# A nanobody against the urease accessory protein UreD

## The starting design and how it sits

The target is UreD, a urease accessory protein from Actinomycetes, or possibly one domain of it. The binder is a nanobody of 118 residues. All structures and binding changes described here are computed, and none is measured.

Target sequence: MELRDAYPMGAGIRSWRRTLRLDRGDPAAVVVTDAWELADPGRVDLRLLAAAPVEVVAPGLLHAGGLAIRYDPALLTPAVEAVPLDDDELARVWGPALYRVTLSGQALVASHTLTAGRLLSR

Starting nanobody: EVQLVESGGGLVQPGGSLRLSCTASGMIGTIKYMGWYRQAPGNQRELAATITSEGDLIYADSVKGRFTISRDKNTVYLQMNSLKPEDTAVYYCHLFISPGPYVYRTYWGQGTQVTVSS

Co-folded model of the target and the binder:
């Protein structure tokens, strides 16, 4: 799964700070923290691309190809769309489609932490 | 095409009650969650209550014991008791659907003002 920065098109961003941390526990996890301030109240989208189908298992929990992705469902709501790959070279690397996750919120100033790690074997 | 019709807001004194309703119509597909988020001026929009397709009830800590969410088919209700000034916000109906495998979409109502003041 690939994590990507997302900037709202047309939004006035006063500041946006993203911090990535590798938590070296067992299992290891990537922790992404976003802190932003907009010039005006508006929509904020955090976008992820996954190489596996995405299932919304519960509020705040997604599964993608053996990964558990956790986010704050009180602040962000998800959408998931399939993005077909019609380039043979890309499809050979990534499979026939990618899955775009958009986590959307409405906030002028906020902080949000997303965690991605392997699903626990049980 | 999906539409959400909200009703039930208004002005009430502290300690009072209101009941919100929201009905979803159109090409809904499979409903995963239905509920309410709220946004006070200057604050971010935050979950108040939601009910899942499995019947699970999820409440923000700030409303537990005072708000009750329920659902009848495509209509969700929020009973708000013991209202406090801190509950003053615009309440947005939230519909989360899966129109097909591994596709998920969120829809919002236009918002219903709830004002709690003495």
């Amino acid at each position: 799964m690939e994590l990507r920065d997302a900037y709202p098109m047309g939004a006035g961003i006063r500041s946006w700070r993203r911090t990535l941390r590798l938590d070296r526990g067992d299992p290891a996890a990537v922790v992404v923290t976003d802190a932003w301030e907009l010039a005006d109240p508006g929509r904020v989208d955090l976008r992820l691309l996954a190489a596996a189908p995405v299932e919304v298992v519960a509020p705040g929990l997604l599964h993608a190809g053996g990964l558990a992705i956790r986010y704050d469902p009180a602040l962000l709501t998800p959408a998931v769309e399939a993005v077909p790959l019609d380039d043979d070279e890309l499809a050979r690397v990534w499979g026939p489609a990618l899955y775009r996750v958009t986590l959307s919120g409405q906030a002028l100033v906020a902080s949000h932490t997303l965690t991605a790690g392997r699903l626990l074997s049980r | 095409e999906v539409q959400l019709v909200e009703s039930g807001g208004g002005l009430v004194q502290p300690g009072g009650s209101l009941r919100l309703s929201c009905t979803a119509s159109g090409m809904i597909g499979t409903i995963k969650y239905m509920g309410w988020y709220r946004q006070a001026p200057g604050n971010q929009r935050e979950l108040a209550a939601t009910i899942t397709s499995e019947g699970d009830l999820i409440y923000a800590d700030s409303v537990k014991g005072r708000f009750t969410i329920s659902r009848d088919k495509n209509t969700v209700y929020l009973q708000m008791n013991s209202l406090k000034p801190e509950d003053t916000a615009v309440y947005y109906c939230h519909l989360f659907i899966s129109p097909g495998p591994y596709v998920y979409r969120t829809y919002w109502g236009q918002g219903t003002q709830v004002t709690v003041s003495s």

Numbering runs sequentially along each chain, with no antibody scheme. Residues belong to the nanobody unless labelled as the target's.

CDR3 meets two strand segments of the target, E55 to A58 and T77 to E81. F96, Y102 and Y104 pack in this area, T106 hydrogen-bonds to the backbone of target P78, and R105 forms a salt bridge with target E81. Y33 in CDR1 and I58 in CDR2 rest on target P59. The framework also takes part: Y37 and residues 44 to 47 reach the target's loops around A74 and Q106, while W108 joins CDR3's H94 against target T77.

Each mutant is built on the best design so far and compared with it.

## CDR3 and the target's strands

The first mutant is I58Y/F96L/V103G/T106L. I58 packs on target P59 and F96 on target V56 and P78, V103 grazes target V80 and E81, and T106 bonds to the target's backbone at P78. The result is a large predicted loss. No reliable pose emerges, so the responsible mutation cannot be identified.

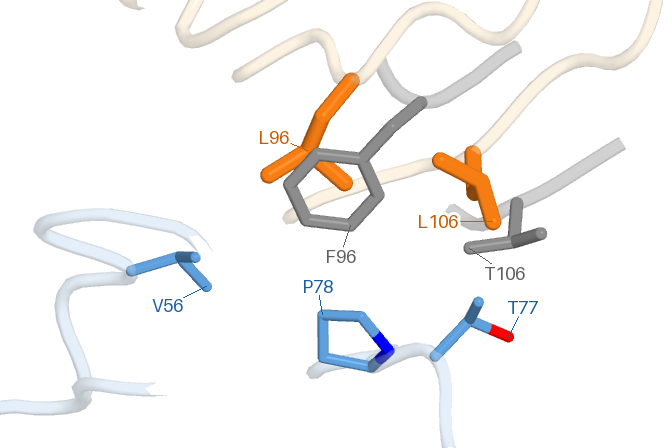
F96L and T106L near target V56, T77 and P78, with old side chains in gray, new ones in orange and target residues in blue. Only one of the repeated predictions is pictured each time, with dashes for its possible hydrogen bonds; the discussion ignores those that don't recur across predictions.

I58F/F96W/Y102W/T106D revisits three of those positions and adds Y102, which lies against target P53 and E55. Computed binding goes down sharply, again without a trustworthy pose. Crowding by larger rings is possible, as is a mismatch between aspartate and a backbone carbonyl, but neither is tested separately.

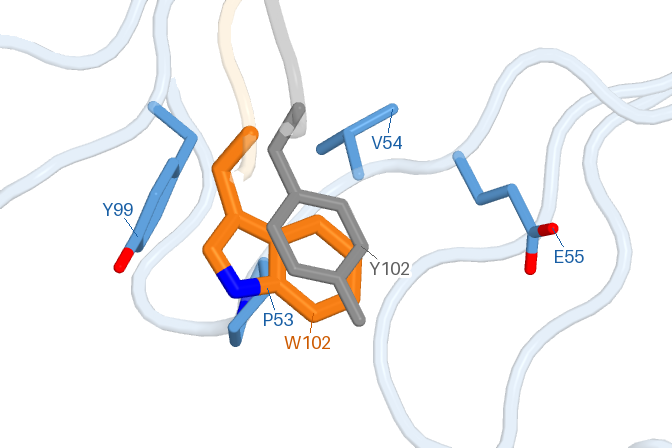
Y102W beside target P53, V54, E55 and Y99.

F96V changes only the ring that spans target V56 and P78. The modelled interaction gets stronger, and this becomes the best design so far. Valine keeps the contact with target P78 and gives up target V56. K32 now hydrogen-bonds to the backbone of that target valine, while Y104 loses its own bond there. A smaller hydrophobic side chain may let the neighbouring residues settle more comfortably.

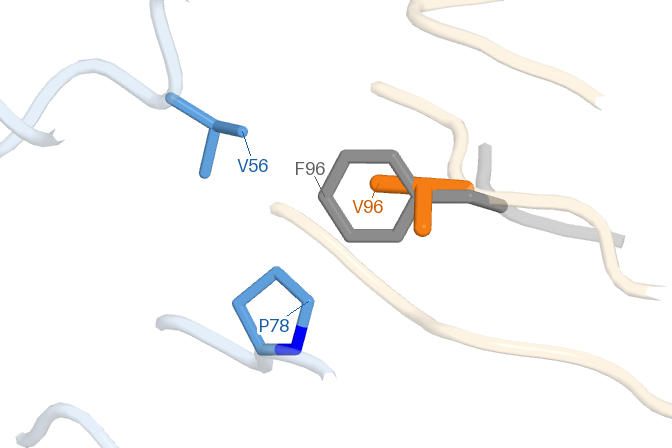
F96V with target V56 and P78.

Y104L replaces a tyrosine that packs on target E55, V56 and V80 and makes a backbone-to-backbone hydrogen bond with target V80. The mutant is far inferior by the score and cannot be placed with confidence. Leucine has the same backbone groups, so the likely problem is the side chain: it may not span both strand segments or hold CDR3 in position as tyrosine does.

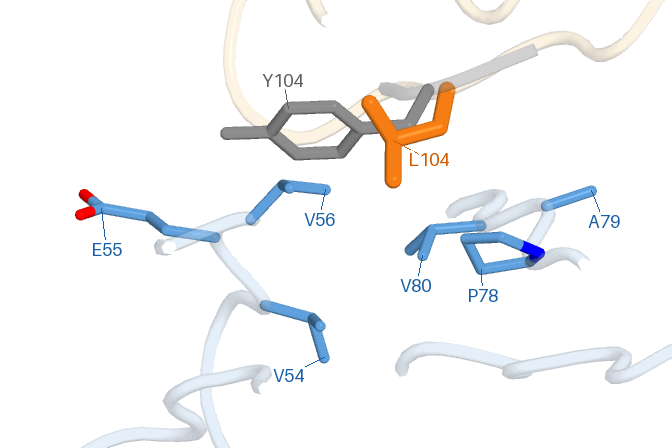
Y104L among target V54 to V56 and P78 to V80.

T106N exchanges one small polar residue for another at the hydrogen bond to target P78. Computed binding is about the same, and the mutation is set aside. Asparagine preserves the bond, probably because its amide can donate as the hydroxyl does. Y102 gains contact with target V54, while Q44, R45 and L47 lose some of their contacts with the target's loops.

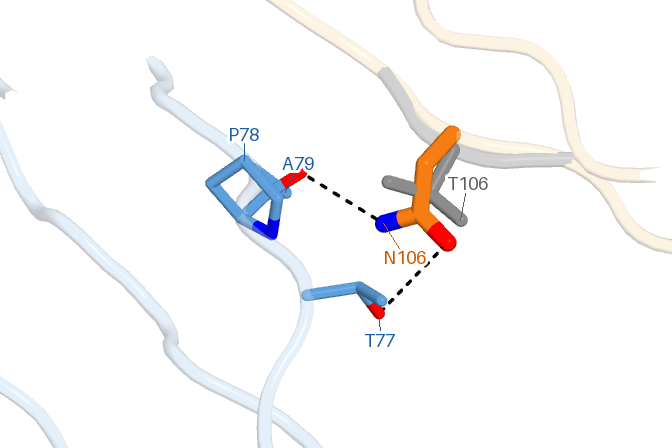
T106N beside target T77, P78 and A79.

In T50V/Y102K/V103L/Y104W, the original T50 rests on target P59, Y102 now sits against target P53 and Y99, V103 brushes target V80, and Y104 bridges the strands. The modelled interaction gets much weaker, with no dependable pose. Losing Y104 is a plausible cause, although the other mutations may contribute.

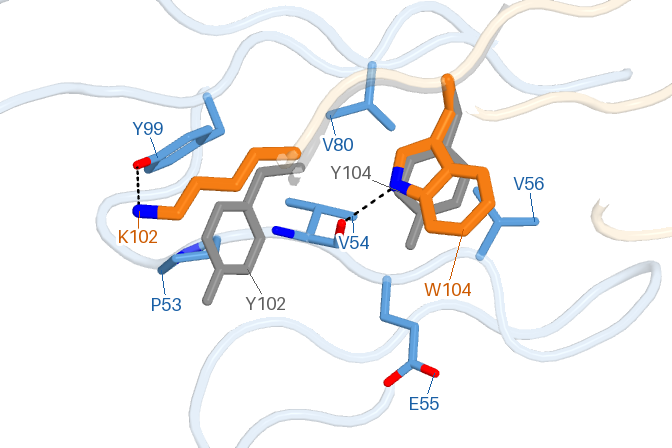
Y104W and Y102K near target P53 to V56, V80 and Y99.

P99I alters a CDR3 residue with no consistent target contact. There is no appreciable predicted gain or loss, so proline stays. Isoleucine also remains clear of the target. Y102 picks up target V54 and E55, and R105 bonds to the backbone of target V80, but these extra contacts bring no net benefit.

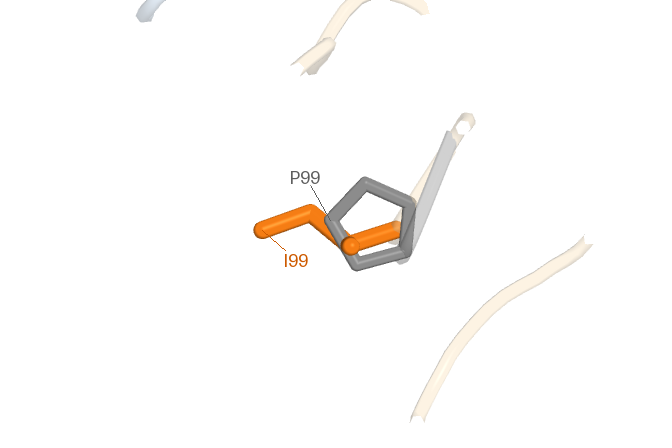
P99I, with no target residue close enough to be drawn.

V96A/G100T/Y102N/Y104F changes the valine on target P78, a glycine with no regular contact, and both tyrosines of the Y102 and Y104 pair. Computed binding drops steeply, and the pose is uncertain. Phenylalanine retains the ring at 104, but with packing groups also removed at 96 and 102, this cannot show whether the tyrosine hydroxyl matters.

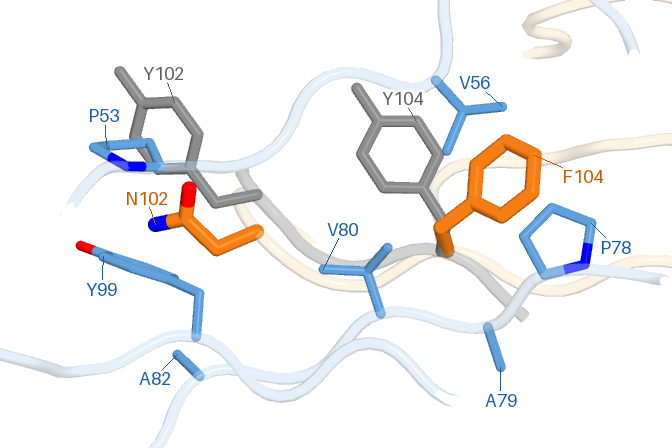
Y104F and Y102N near target P53, V56, V80 and Y99.

## Target P59 and the neighbouring strands

Y33I replaces the CDR1 ring that covers target P59 and P78 in the best design so far. The mutant is inferior by the score. Isoleucine packs on target A58 and P59 but no longer reaches target P78, and Q44 and R45 lose packing against target L75 and Q106. A broad ring probably covers this proline-rich surface better than a shorter, branched chain.

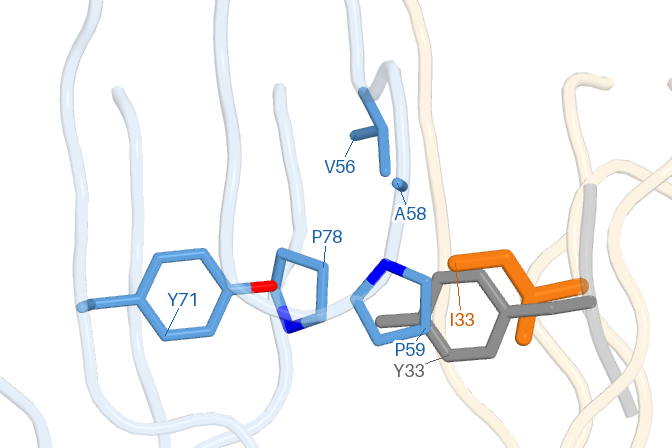
Y33I with target V56, A58, P59, Y71 and P78.

Y104D puts a carboxylate in place of the ring lying on target E55, V56 and V80. This brings a large predicted loss. The nanobody adopts a different pose, where D104 packs and forms a salt bridge with target R47, and makes a backbone hydrogen bond with target D45 despite their like charges. Aspartate probably suits the original site poorly, since it offers little to the valines and would lie near a glutamate.

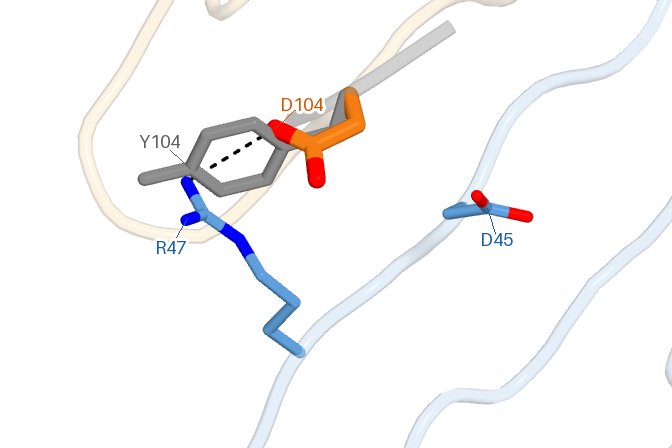
Y104D with target D45 and R47, showing the earlier binder superposed on the mutant's pose.

Y33I/I58F/Y102V/Y104W changes two residues on target P59, together with the tyrosine against target P53 and Y99 and the one across the strands. By the score it is far inferior, and no convincing pose is found. Y33I already carries a predicted cost alone, so this says little about tryptophan at 104.

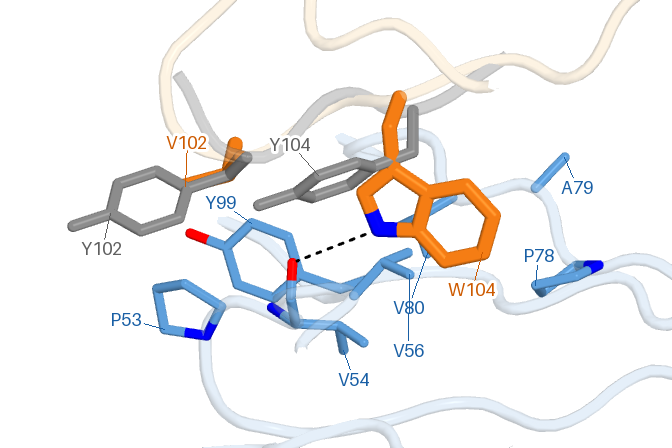
Y104W and Y102V near target P53, V56, V80 and Y99.

Y33T tries a small polar residue where tyrosine covers target P59 and P78. The modelled interaction becomes much weaker. Threonine only grazes target P59, and new Y102 contacts with target V54 and E55 do not compensate. The order of tyrosine, then isoleucine, then threonine suggests that this position needs reach and nonpolar surface.

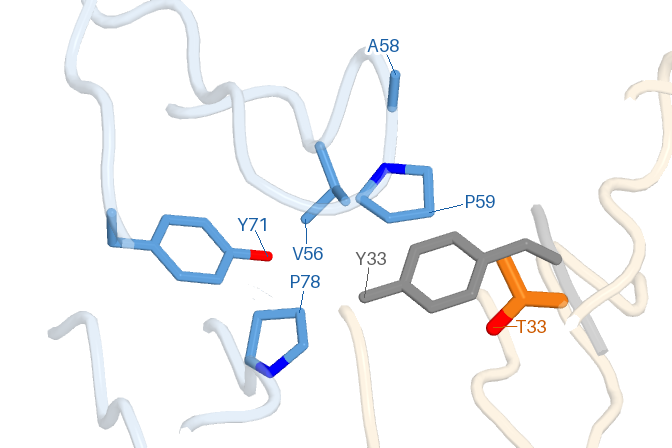
Y33T with target V56, A58, P59, Y71 and P78.

I58K swaps the CDR2 isoleucine on target P59 for lysine. Computed binding goes down. Lysine makes only glancing contact with target P59 and P73. Neither proline can pair with its charge, which may make it an awkward neighbour.

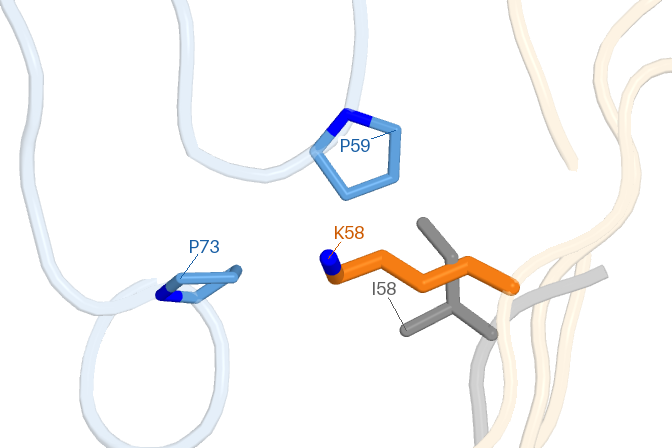
I58K near target P59 and P73.

## Around target V56 and P78

K32V/I58S/I97T/T106N involves the K32 hydrogen bond to the backbone of target V56, the I58 packing on target P59, the non-contacting I97, and the T106 bond to target P78. The outcome is a predicted gain, and all four mutations are carried forward.

V32 now packs on target V56, while N106 keeps its bond to target P78 and adds one to target T77. S58 and T97 have no lasting target contact. L47 gains packing on target P73 but loses its backbone bond to target A74, and Q44 leaves target L75. The new contacts at 32 and 106 may help, but no single mutation can take the credit, and T106N alone was neutral. Packing at 58 is evidently dispensable in this combination, which suggests that lysine's charge or length contributed to its earlier cost.

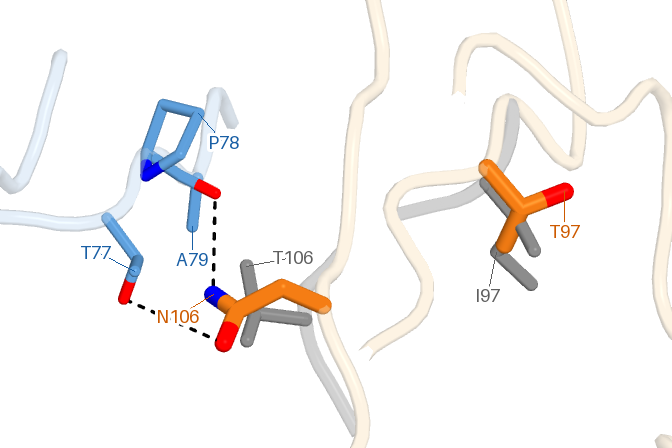
T106N and I97T with target T77, P78 and A79.

Y33E/V103I/R105Y/N106Y starts from this updated design. Here Y33 packs on target A58 and P59, V103 skims target V80 and E81, R105 pairs with target E81, and N106 bonds to target T77 and P78. The predicted loss is large, and the placement is unreliable. Removing the ring at 33 could explain much of it, leaving the salt bridge's own value unresolved.

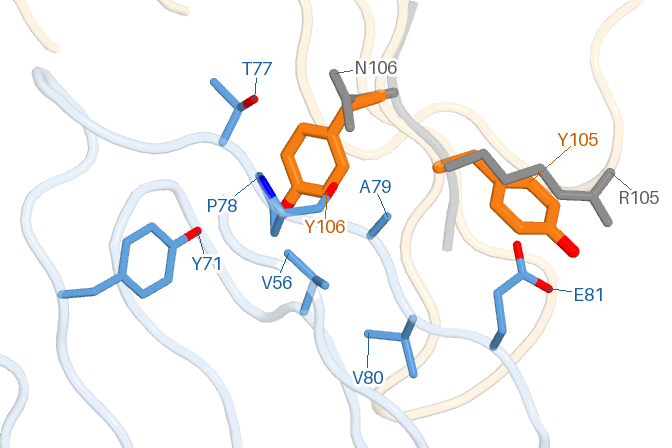
N106Y and R105Y near target T77 to E81, with the mutant superposed on the earlier design's pose.

S98R lengthens a CDR3 residue that has no stable contact with the target. The modelled interaction is essentially unchanged, and serine is retained. Arginine finds no steady partner either, probably leaving its charge in solvent.

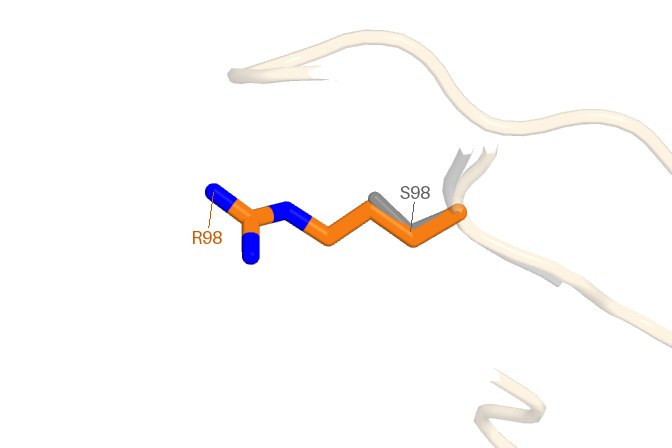
S98R, with no target residue within drawing range.

Y33F/Y102L/Y104L/N106L changes the tyrosines on target P59, P53 and V80, respectively, and the asparagine bonded to target T77 and P78. Computed binding falls a long way, with no credible pose. Y104L alone had a similar effect, so the other mutations cannot be judged.

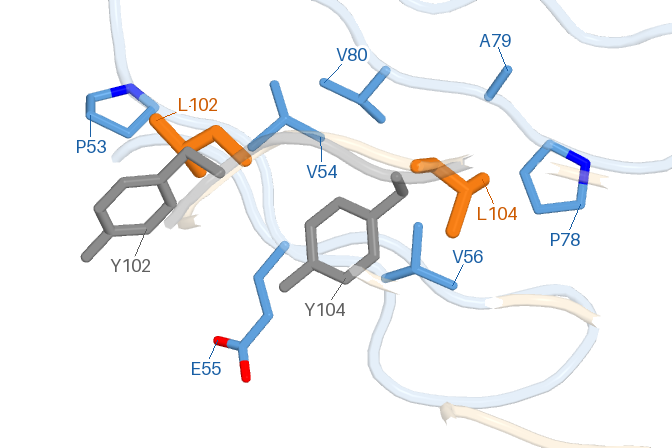
Y104L and Y102L near target P53 to V56 and P78 to V80, with the mutant overlaid on the earlier design's pose.

V32W/T50D/H94N/Y104F alters residues packing on target V56, P59, T77 and the two strands, in that order. It is far inferior by the score and has no well-defined pose. Bulk at 32 or a charge beside the target's proline could be responsible, so the effect of Y104F itself remains unknown.

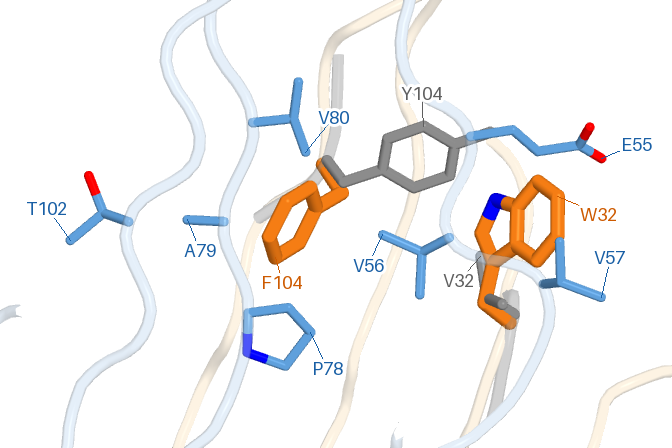
Y104F and V32W near target E55 to V57 and P78 to V80, with the mutant placed in the earlier design's pose.

V96T/Y104V/R105N/N106Y touches the packing on target P78, the bridging tyrosine, the salt bridge to target E81 and the bonds to target T77 and P78. The modelled interaction weakens greatly, and the pose is again unresolved. Several CDR3 contact residues are replaced together, and the small valine at 104 is one likely contributor.

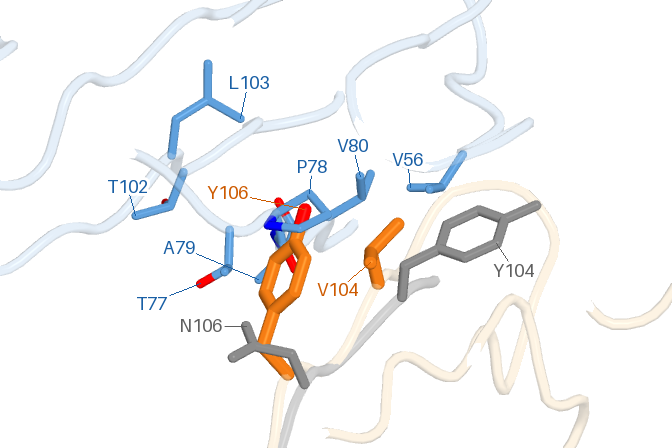
Y104V and N106Y near target V56 and T77 to V80, with the mutant superposed on the earlier design's pose.

## What this target wants from a binder

The best design overall is K32V/I58S/F96V/I97T/T106N. It shows a large predicted gain over the starting nanobody, and its interface is modelled with confidence.

Final nanobody: EVQLVESGGGLVQPGGSLRLSCTASGMIGTIVYMGWYRQAPGNQRELAATITSEGDLSYADSVKGRFTISRDKNTVYLQMNSLKPEDTAVYYCHLVTSPGPYVYRNYWGQGTQVTVSS

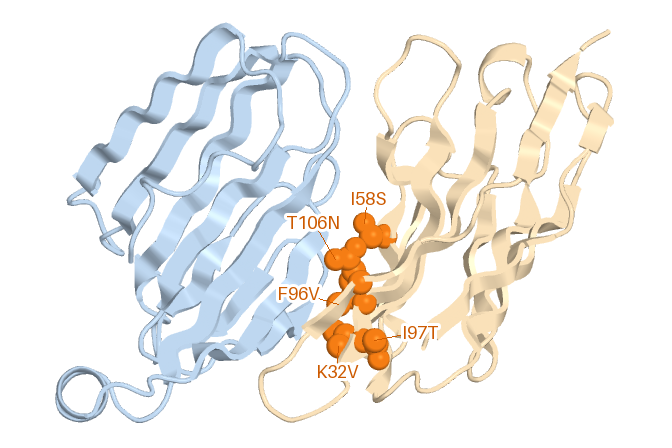
The whole final complex, with the target in pale blue, the binder in pale orange and side chains that differ from the start as orange spheres.

The predictions favor keeping two tyrosines. Y104 lies across target E55, V56 and V80 and pairs its backbone with the last of these. Every mutant that replaces it shows a large predicted loss, although only leucine and aspartate are tried alone. Y33 covers target A58 and P59, where smaller side chains fare worse.

Around them, the predictions favor compact residues. Valine is preferred to phenylalanine at 96, against target P78. The best combination also has V32 on target V56, a small neutral residue at 58, and a hydrogen-bond donor at 106 facing target T77 and P78. Y102 on target P53 and Y99, R105 paired with target E81, and the contacts from Y37, Q44, L47, T50, H94 and W108 complete the interface, but their individual contributions are untested.

The predictions argue against shrinking Y33 or Y104, placing an acid at 104 or lysine at 58, and replacing several contacting residues in a group that includes Y33 or Y104. They show no benefit from the substitutions tried at 98 and 99, which stay clear of the target.